# Substitutions in a nanobody designed against a NUDIX hydrolase

The target, a NUDIX hydrolase from Actinomycetes (possibly one domain of it): MKTCDNTSVGIVITDHQGRYLMFDRATFPPGTAPAAGHIDDHGTAEDAGRAEVEEELGLTVTGLTHVTGGWRDNPCRRLPGARSTGHCHEWTVYRAIVTGDLTPSAHETKNVRWITPDALQELADRTVAYAQGRIADAEFEAAPGIERVWMQWLANIAAFNTSPDDLRRVDQLTR

The starting nanobody: QVQLVESGGGLVQPGRSLRLSCAASGYTRIIQNMAWYRQAPGKQRELVASITLFGETYYADSVKGRFTISRDNGKNTVYLQMNSLKPEDTAVYYCNVNSSDYWGQGTQVTVSS

The predicted pose of the binder on its target:
Amino acid sequence: MKTCDNTSVGIVITDHQGRYLMFDRATFPPGTAPAAGHIDDHGTAEDAGRAEVEEELGLTVTGLTHVTGGWRDNPCRRLPGARSTGHCHEWTVYRAIVTGDLTPSAHETKNVRWITPDALQELADRTVAYAQGRIADAEFEAAPGIERVWMQWLANIAAFNTSPDDLRRVDQLTR
Amino acid sequence: QVQLVESGGGLVQPGRSLRLSCAASGYTRIIQNMAWYRQAPGKQRELVASITLFGETYYADSVKGRFTISRDNGKNTVYLQMNSLKPEDTAVYYCNVNSSDYWGQGTQVTVSS
Repeated sequence: MKTCDNTSVGIVITDHQGRYLMFDRATFPPGTAPAAGHIDDHGTAEDAGRAEVEEELGLTVTGLTHVTGGWRDNPCRRLPGARSTGHCHEWTVYRAIVTGDLTPSAHETKNVRWITPDALQELADRTVAYAQGRIADAEFEAAPGIERVWMQWLANIAAFNTSPDDLRRVDQLTR
Repeated sequence: QVQLVESGGGLVQPGRSLRLSCAASGYTRIIQNMAWYRQAPGKQRELVASITLFGETYYADSVKGRFTISRDNGKNTVYLQMNSLKPEDTAVYYCNVNSSDYWGQGTQVTVSS
């Protein structure tokens, strides 16, 4: 089992029609999310991002732009690293344009799909509704919205619209 | 109700220019992406150009260097400047927002001598 390096690279893949490539996470925490991974020994965050897209989705990055990032507390299944927490990561989030045929790796992804901006808004609204207490835990686990950490990154790039108060409620979720 | 209204088409000689516009109304969500598609008789509708909210553009290879997409976010309007028109550009041109299912009637562009 690898040691956590307290990093995360996130890759928001868009196509030329403005759709987002996302998938349902097969592991905890549940929810719809873009590709992500640790930097490990890939070199730069950009190198890691390109590698994650190829490894998880079988796609080749043709454009890559750093769009957001920062420290977040989020679950990690690796051993604690040199930073003793193992539960926090410095995120570097890119927007990517890709080419090639989608060939997803099954062990971390389910239901990989291109999501329109309007459909992404609906998923965001579902996570907000859960944070507001309008959806019960069991109901949300059966059909989650956007995974919690990604609500912050996608909001930062205006991928959907929500109020600052609701975004703070989502940030306070423990699941 | 959502409406997309394309305008600016016409009949022009090869080598000439046209400027298309499309206004989106009744759309209450953030318009992340605006795009132009075209459809020639007997062919499938194809993406010509797109532009994001932040100004990032895409062009099909067949129009690259000749067409320029732009948008006015205050008016929810997208434009297509079409220079050096060729007979192969003859089609009905449609705009689209957010890869939605909403379509207007389009505007005919005919390039013929």

Numbering runs sequentially along each chain, not by an antibody scheme. The site on the target takes in His16 to Tyr20, the strand residue Arg95, Thr116 with the helical Pro117, Asp118, Gln121 and Glu122, and the stretch from Ile157 to Asn161. Every structure and binding effect here comes from computer prediction, not from experiment. Each trial alters the incumbent, the best design so far, and is compared with it.

Trial 1. Glu56Tyr replaces a CDR2 glutamate that forms a salt bridge with the target's Arg95. This variant is predicted to be a weaker binder than the incumbent and is set aside. It has no reliable pose from which to read contacts, but a neutral tyrosine cannot form the salt bridge, which is the likely cost.

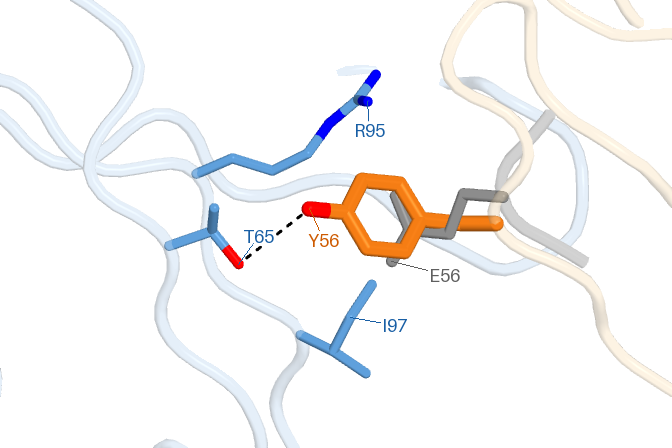
Glu56Tyr near the target's Thr65, Arg95 and Ile97, with the old side chain gray, the new one orange and target residues blue. Dashes in these pictures mark polar contacts in a single prediction; the text counts only contacts that most of the models share.

Trial 2. Tyr27Thr changes a CDR1 tyrosine that hydrogen-bonds to the target's Asp118. Under this substitution the interface is expected to weaken, so Tyr27 stays. The variant's placement is uncertain. Threonine also has a hydroxyl, but holds it much closer to the backbone, probably out of reach of the aspartate.

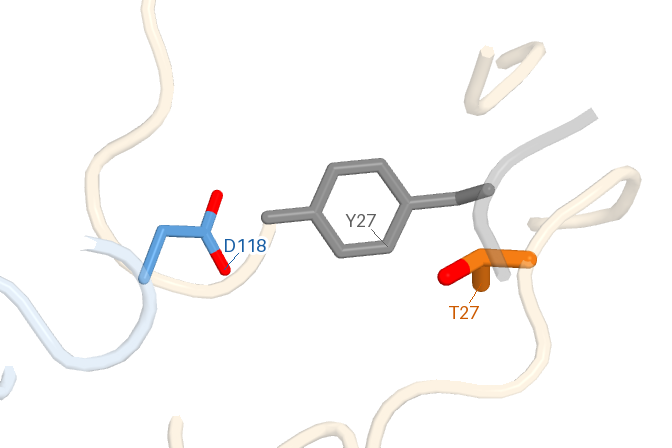
Tyr27Thr beside the target's Asp118.

Trial 3. Glu56Arg reverses the charge of the residue paired with the target's Arg95. The prediction is that this variant binds far less tightly than the incumbent, and it is dropped. No dependable complex emerges, plausibly because an attraction has become a repulsion between two arginines.

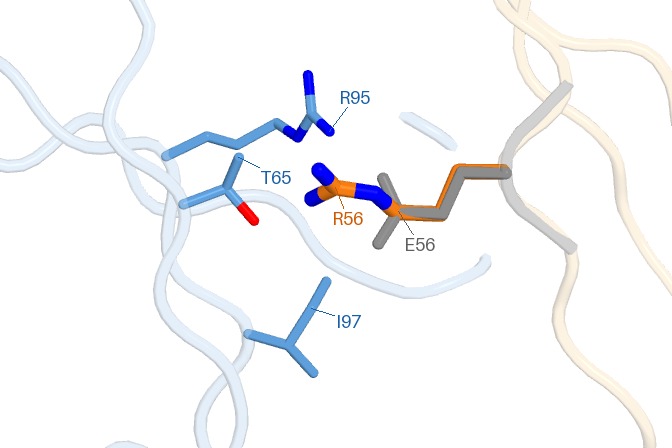
Glu56Arg, overlaid on the earlier pose, near the target's Thr65, Arg95 and Ile97.

Trial 4. Ser99His alters a CDR3 serine that hydrogen-bonds to the backbone of the target's Gln17 and rests against its Arg19. The variant is modelled as a much weaker binder, so the serine remains. The pose is unresolved. A small hydroxyl can approach a backbone closely, and an imidazole ring may be too bulky for that space.

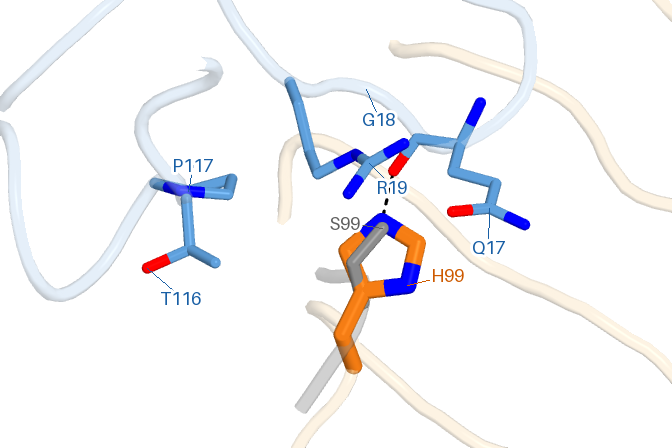
Ser99His among the target's Gln17, Gly18, Arg19, Thr116 and Pro117.

Trial 5. Phe54Trp enlarges a CDR2 ring that only grazes the target's Ile157 and Ala158. The interface is predicted to become stronger, and the variant becomes the incumbent. Trp54 lies against the target's Arg95 and Ile157. The broader indole probably spans a gap that phenylalanine leaves open, and its electron-rich face suits an arginine neighbor.

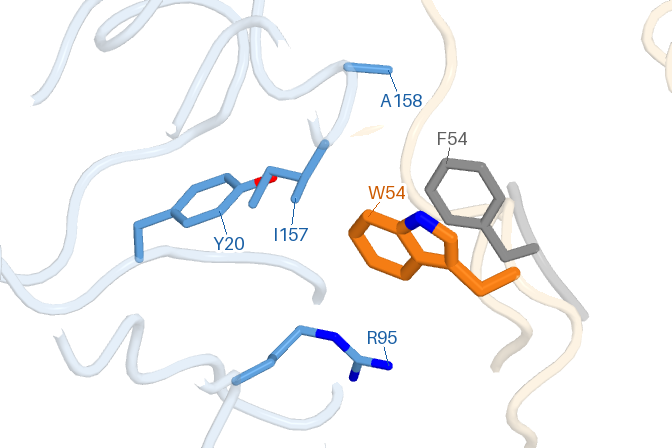
Phe54Trp with the target's Tyr20, Arg95, Ile157 and Ala158.

Trial 6. Arg29Tyr/Asn33Tyr changes two CDR1 residues. In the incumbent, Arg29 forms a salt bridge and a backbone hydrogen bond with the target's Asp118 and leans on both it and Gln121, while Asn33 touches the target's Gln17 and Gly18. Together, the substitutions are expected to loosen binding greatly, and neither is kept. There is no trustworthy pose. Losing the positive charge beside an acidic helix is a plausible cause, but this trial cannot separate the two changes.

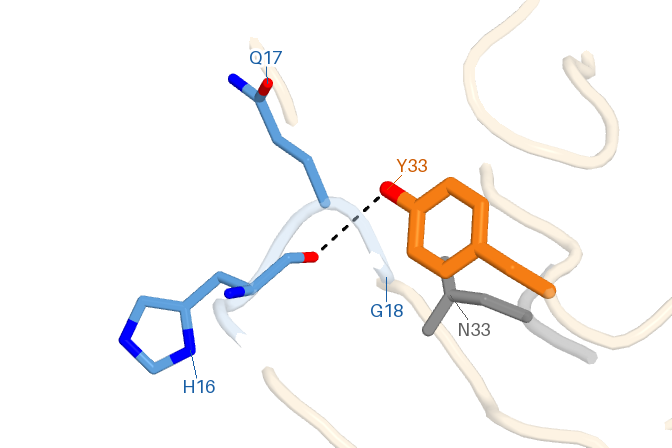
The Asn33Tyr substitution beside the target's His16, Gln17 and Gly18.

Trial 7. Glu56Gln swaps the acid facing the target's Arg95 for an amide of nearly the same shape. This variant is a far weaker binder by prediction, and Glu56 stays. It settles into no convincing pose. Since size hardly changes, the negative charge appears to be what matters, in keeping with the tyrosine and arginine results. Why tyrosine costs less than glutamine is unexplained.

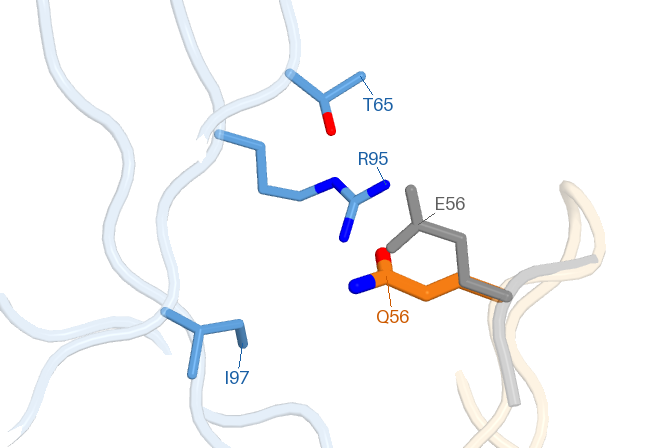
Glu56Gln, overlaid on the earlier pose, near the target's Thr65, Arg95 and Ile97.

Trial 8. Trp54Gln/Tyr58Gln replaces two CDR2 aromatics, Trp54 against the target's Arg95 and Ile157, and Tyr58 against its His16. The computed interface becomes much weaker, so both rings are retained. The complex cannot be placed with confidence. Flexible, polar glutamines are probably poor substitutes for flat packing surfaces, though the share of each position is unknown.

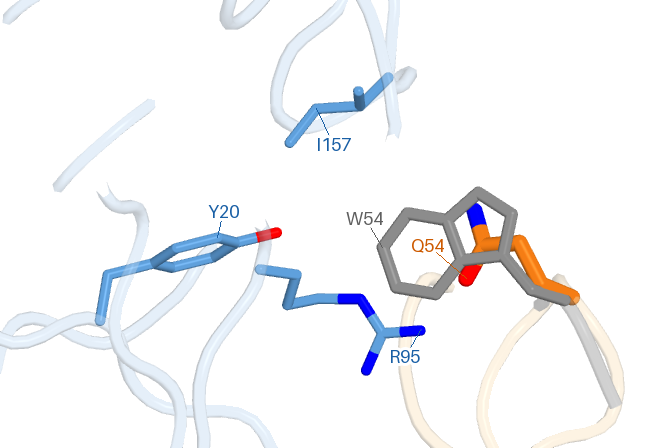
The Trp54Gln substitution, overlaid on the earlier pose, with the target's Tyr20, Arg95 and Ile157.

Trial 9. Arg29Met changes the CDR1 arginine that pairs with the target's Asp118 and touches its Gln121. Taken alone, this substitution is predicted to make binding far less tight, and it is discarded. No reliable pose results. Methionine offers a long chain without the charge or hydrogen-bond donors, so packing alone seems insufficient here. Loss of Arg29 could therefore account for trial 6 without any harm from Tyr33.

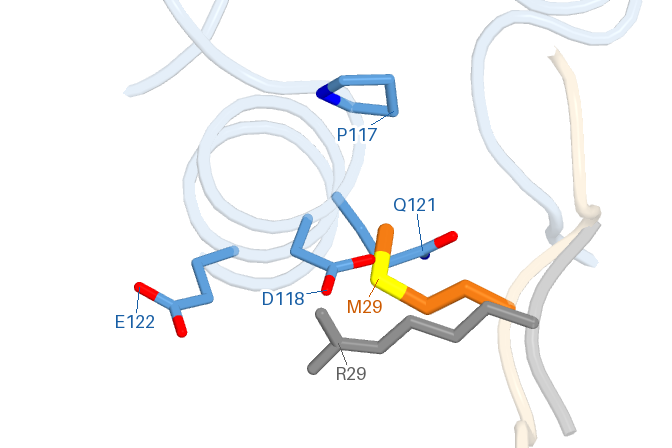
Arg29Met, overlaid on the earlier pose, beside the target's Pro117, Asp118, Gln121 and Glu122.

Trial 10. Gln32Asn shortens a CDR1 side chain by one carbon. Gln32 hydrogen-bonds to the target's Tyr20 and Ala158 backbone and packs against its Pro117 and Ala159. The variant is predicted to be a weaker binder and is not adopted. Asn32 keeps only the bond to the Ala158 backbone, suggesting that the same amide on a shorter stem cannot reach the other partners.

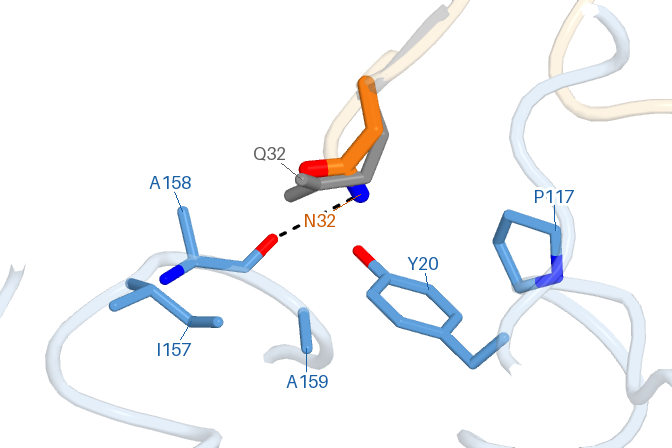
Gln32Asn among the target's Tyr20, Pro117, Ile157, Ala158 and Ala159.

Trial 11. Tyr27His/Asn98Val alters the CDR1 hydrogen-bond partner of the target's Asp118 and a CDR3 asparagine lying against its Pro117. Under this pair the modelled interface weakens greatly, and the incumbent stands. The pose is uncertain. Histidine is shorter than tyrosine, and valine brings a branched, nonpolar group close to an acidic residue, so either could be responsible.

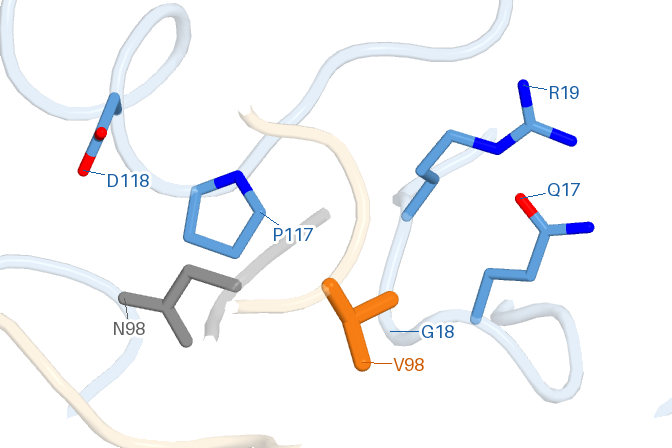
The Asn98Val substitution, overlaid on the earlier pose, near the target's Gln17, Arg19, Pro117 and Asp118.

Trial 12. Tyr27Gly removes the whole side chain that bonds to the target's Asp118. This variant is expected to bind far less tightly than the incumbent and goes no further. It yields no credible pose. As with threonine, the reach to the aspartate is presumably lost, and glycine may also make CDR1 more flexible.

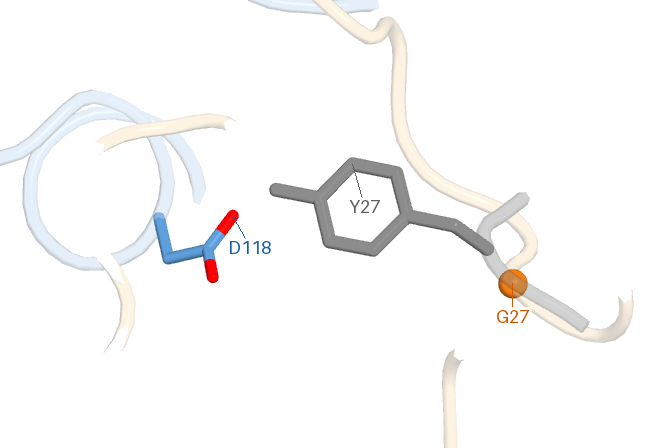
Tyr27Gly beside the target's Asp118.

Trial 13. Tyr27Ser/Tyr58Gly trims the tyrosines that meet the target's Asp118 and His16, respectively. The variant is computed to be a much weaker binder, and both tyrosines stay. Its position on the target is unresolved. Shortening residue 27 is already unfavorable in trials 2 and 12, so this result says little about Tyr58 itself.

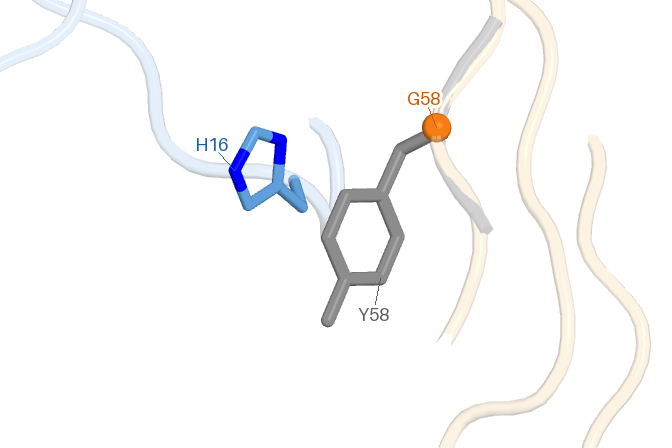
The Tyr58Gly substitution, overlaid on the earlier pose, beside the target's His16.

Trial 14. Asn33Phe puts an aromatic ring in place of the CDR1 amide touching the target's Gln17 and Gly18. The interface is predicted to strengthen, and this variant, which also carries Trp54, is the new incumbent. Phe33 rests on Gly18, and the binder's Trp54 gains a hydrogen bond to the backbone of the target's Ile157. Glycine leaves its backbone exposed, so a flat ring can probably lie close against it.

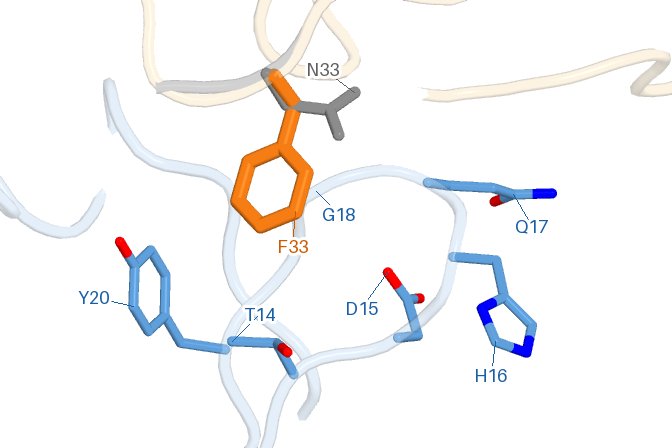
Asn33Phe with the target's Thr14 to Gly18 and Tyr20.

Trial 15. Phe33Leu exchanges the ring on the target's Gly18 for a branched aliphatic group. Predicted binding is far less tight, so Phe33 is kept. Leu33 touches the target's Gln17 and Gly18, and the binder's Tyr37 gains a hydrogen bond to Gln17, but Trp54 loses its bond to the target's Ile157 backbone. Hydrophobicity alone seems inadequate, and the ring's shape may help seat the neighboring CDR2. The contacts do not fully explain so large a drop.

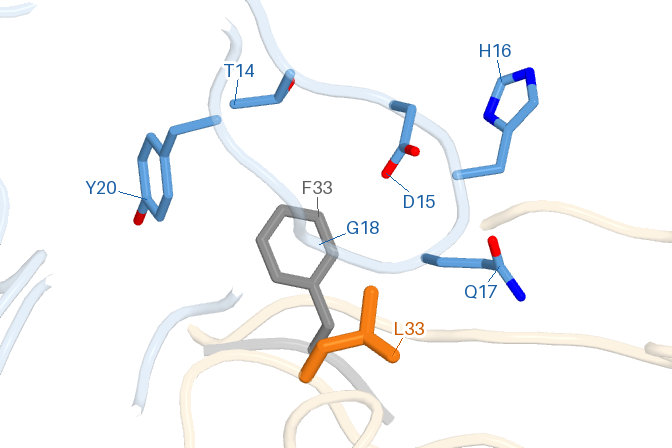
Phe33Leu with the target's Thr14 to Gly18 and Tyr20.

Trial 16. Gln32Lys puts a positive charge in place of the glutamine that contacts the target's Tyr20, Pro117, Ala158 and Ala159. The variant is predicted to be a weaker binder, and the incumbent is unchanged. Lys32 keeps Pro117 and the Ala158 backbone bond, gives up Tyr20 and Ala159, and now packs against the target's Phe160 and hydrogen-bonds to its Asn161. The binder's Arg29 also loses its salt bridge to the target's Asp118. In this setting the losses apparently outweigh the new contacts.

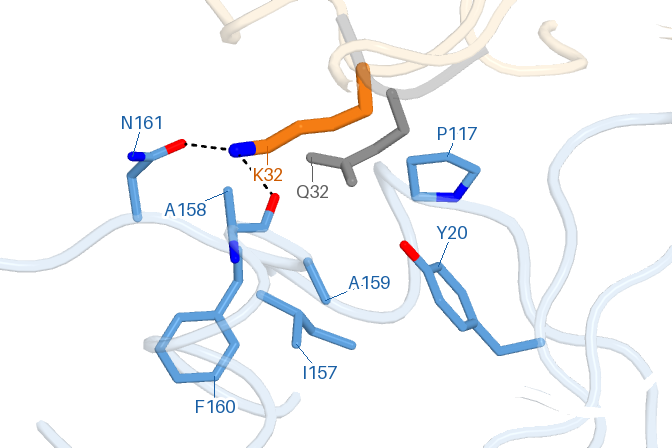
Gln32Lys among the target's Tyr20, Pro117 and Ile157 to Asn161.

Trial 17. Ser100Thr adds a methyl group to a CDR3 serine with no consistent target contact. The modelled interface becomes neither stronger nor weaker, and the substitution is not carried forward. Thr100 just brushes the target's Asp118. Elsewhere, the binder's Phe33 meets the target's Tyr20 and its Glu56 bonds to the target's Thr65, without evident benefit. Position 100 probably sits too near the edge for so small a change to matter.

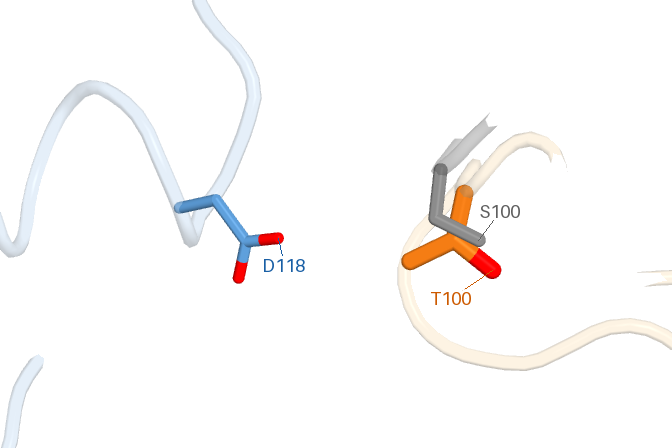
Ser100Thr near the target's Asp118.

Trial 18. Ile30Pro/Gln32Lys changes two CDR1 residues. Ile30 lies against the target's Ala158 and Asn161, while Gln32 contacts its Tyr20, Pro117, Ala158 and Ala159. Together, the substitutions are predicted to tighten binding, and the variant becomes the incumbent. Pro30 touches only Asn161, and Lys32 makes the same contacts as in trial 16. The binder's Tyr27 now packs against the target's Asp118, while Arg29 gives up its backbone bond there and gains contact with the target's Glu122. Because Lys32 alone is unfavorable, Pro30 makes the difference in its presence, perhaps by stiffening the loop in a suitable shape. Proline's effect without the lysine is untested.

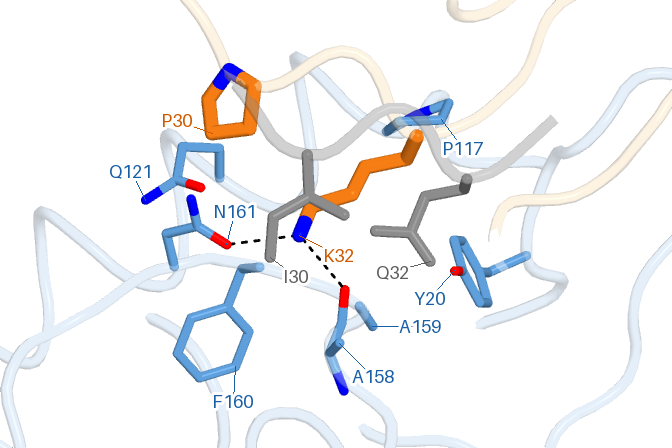
Ile30Pro/Gln32Lys near the target's Tyr20, Pro117, Gln121 and Ala158 to Asn161.

The best design overall carries Ile30Pro/Gln32Lys/Asn33Phe/Phe54Trp. It is predicted to bind far better than the starting nanobody, with a confidently modelled interface.

Its sequence: QVQLVESGGGLVQPGRSLRLSCAASGYTRPIKFMAWYRQAPGKQRELVASITLWGETYYADSVKGRFTISRDNGKNTVYLQMNSLKPEDTAVYYCNVNSSDYWGQGTQVTVSS

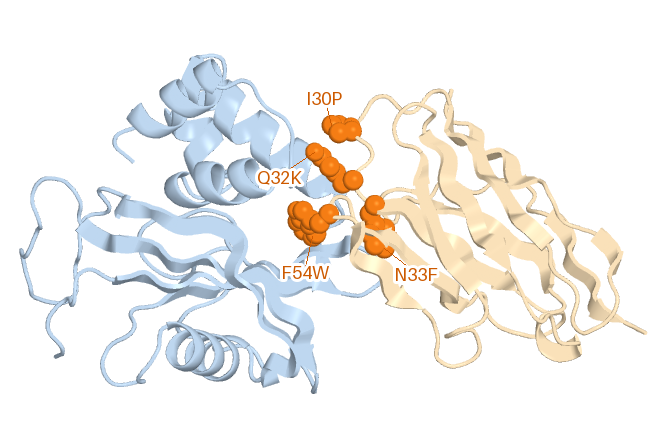
The final complex, with the target pale blue, the binder pale orange and the side chains that differ from the start as orange spheres.

The predictions favor a binder that answers two oppositely charged parts of this target. The target's Arg95 calls for an acid at binder position 56, with a broad aromatic, Trp54, covering Arg95 and Ile157. The acidic helix calls for the long hydrogen-bond donor Tyr27 at the target's Asp118, and for the positive Arg29, which in the final design pairs with the target's Glu122.

At the target's His16 to Arg19, the predictions favor a flat ring, Phe33, over Gly18 and a small polar residue, Ser99, at the Gln17 backbone. Binder position 32 needs a long polar side chain to reach the target's Pro117 and the loop around Ala158, and lysine is preferred to glutamine only alongside Pro30. The binder's Tyr58 on the target's His16, and its Asn98 at Pro117 and Asp118, are sensible to keep, though neither is tested alone.

The changes to avoid, on these predictions, are removing the charge at binder position 29 or 56, shortening 27 or 32, putting leucine in place of the ring at 33, and crowding 99.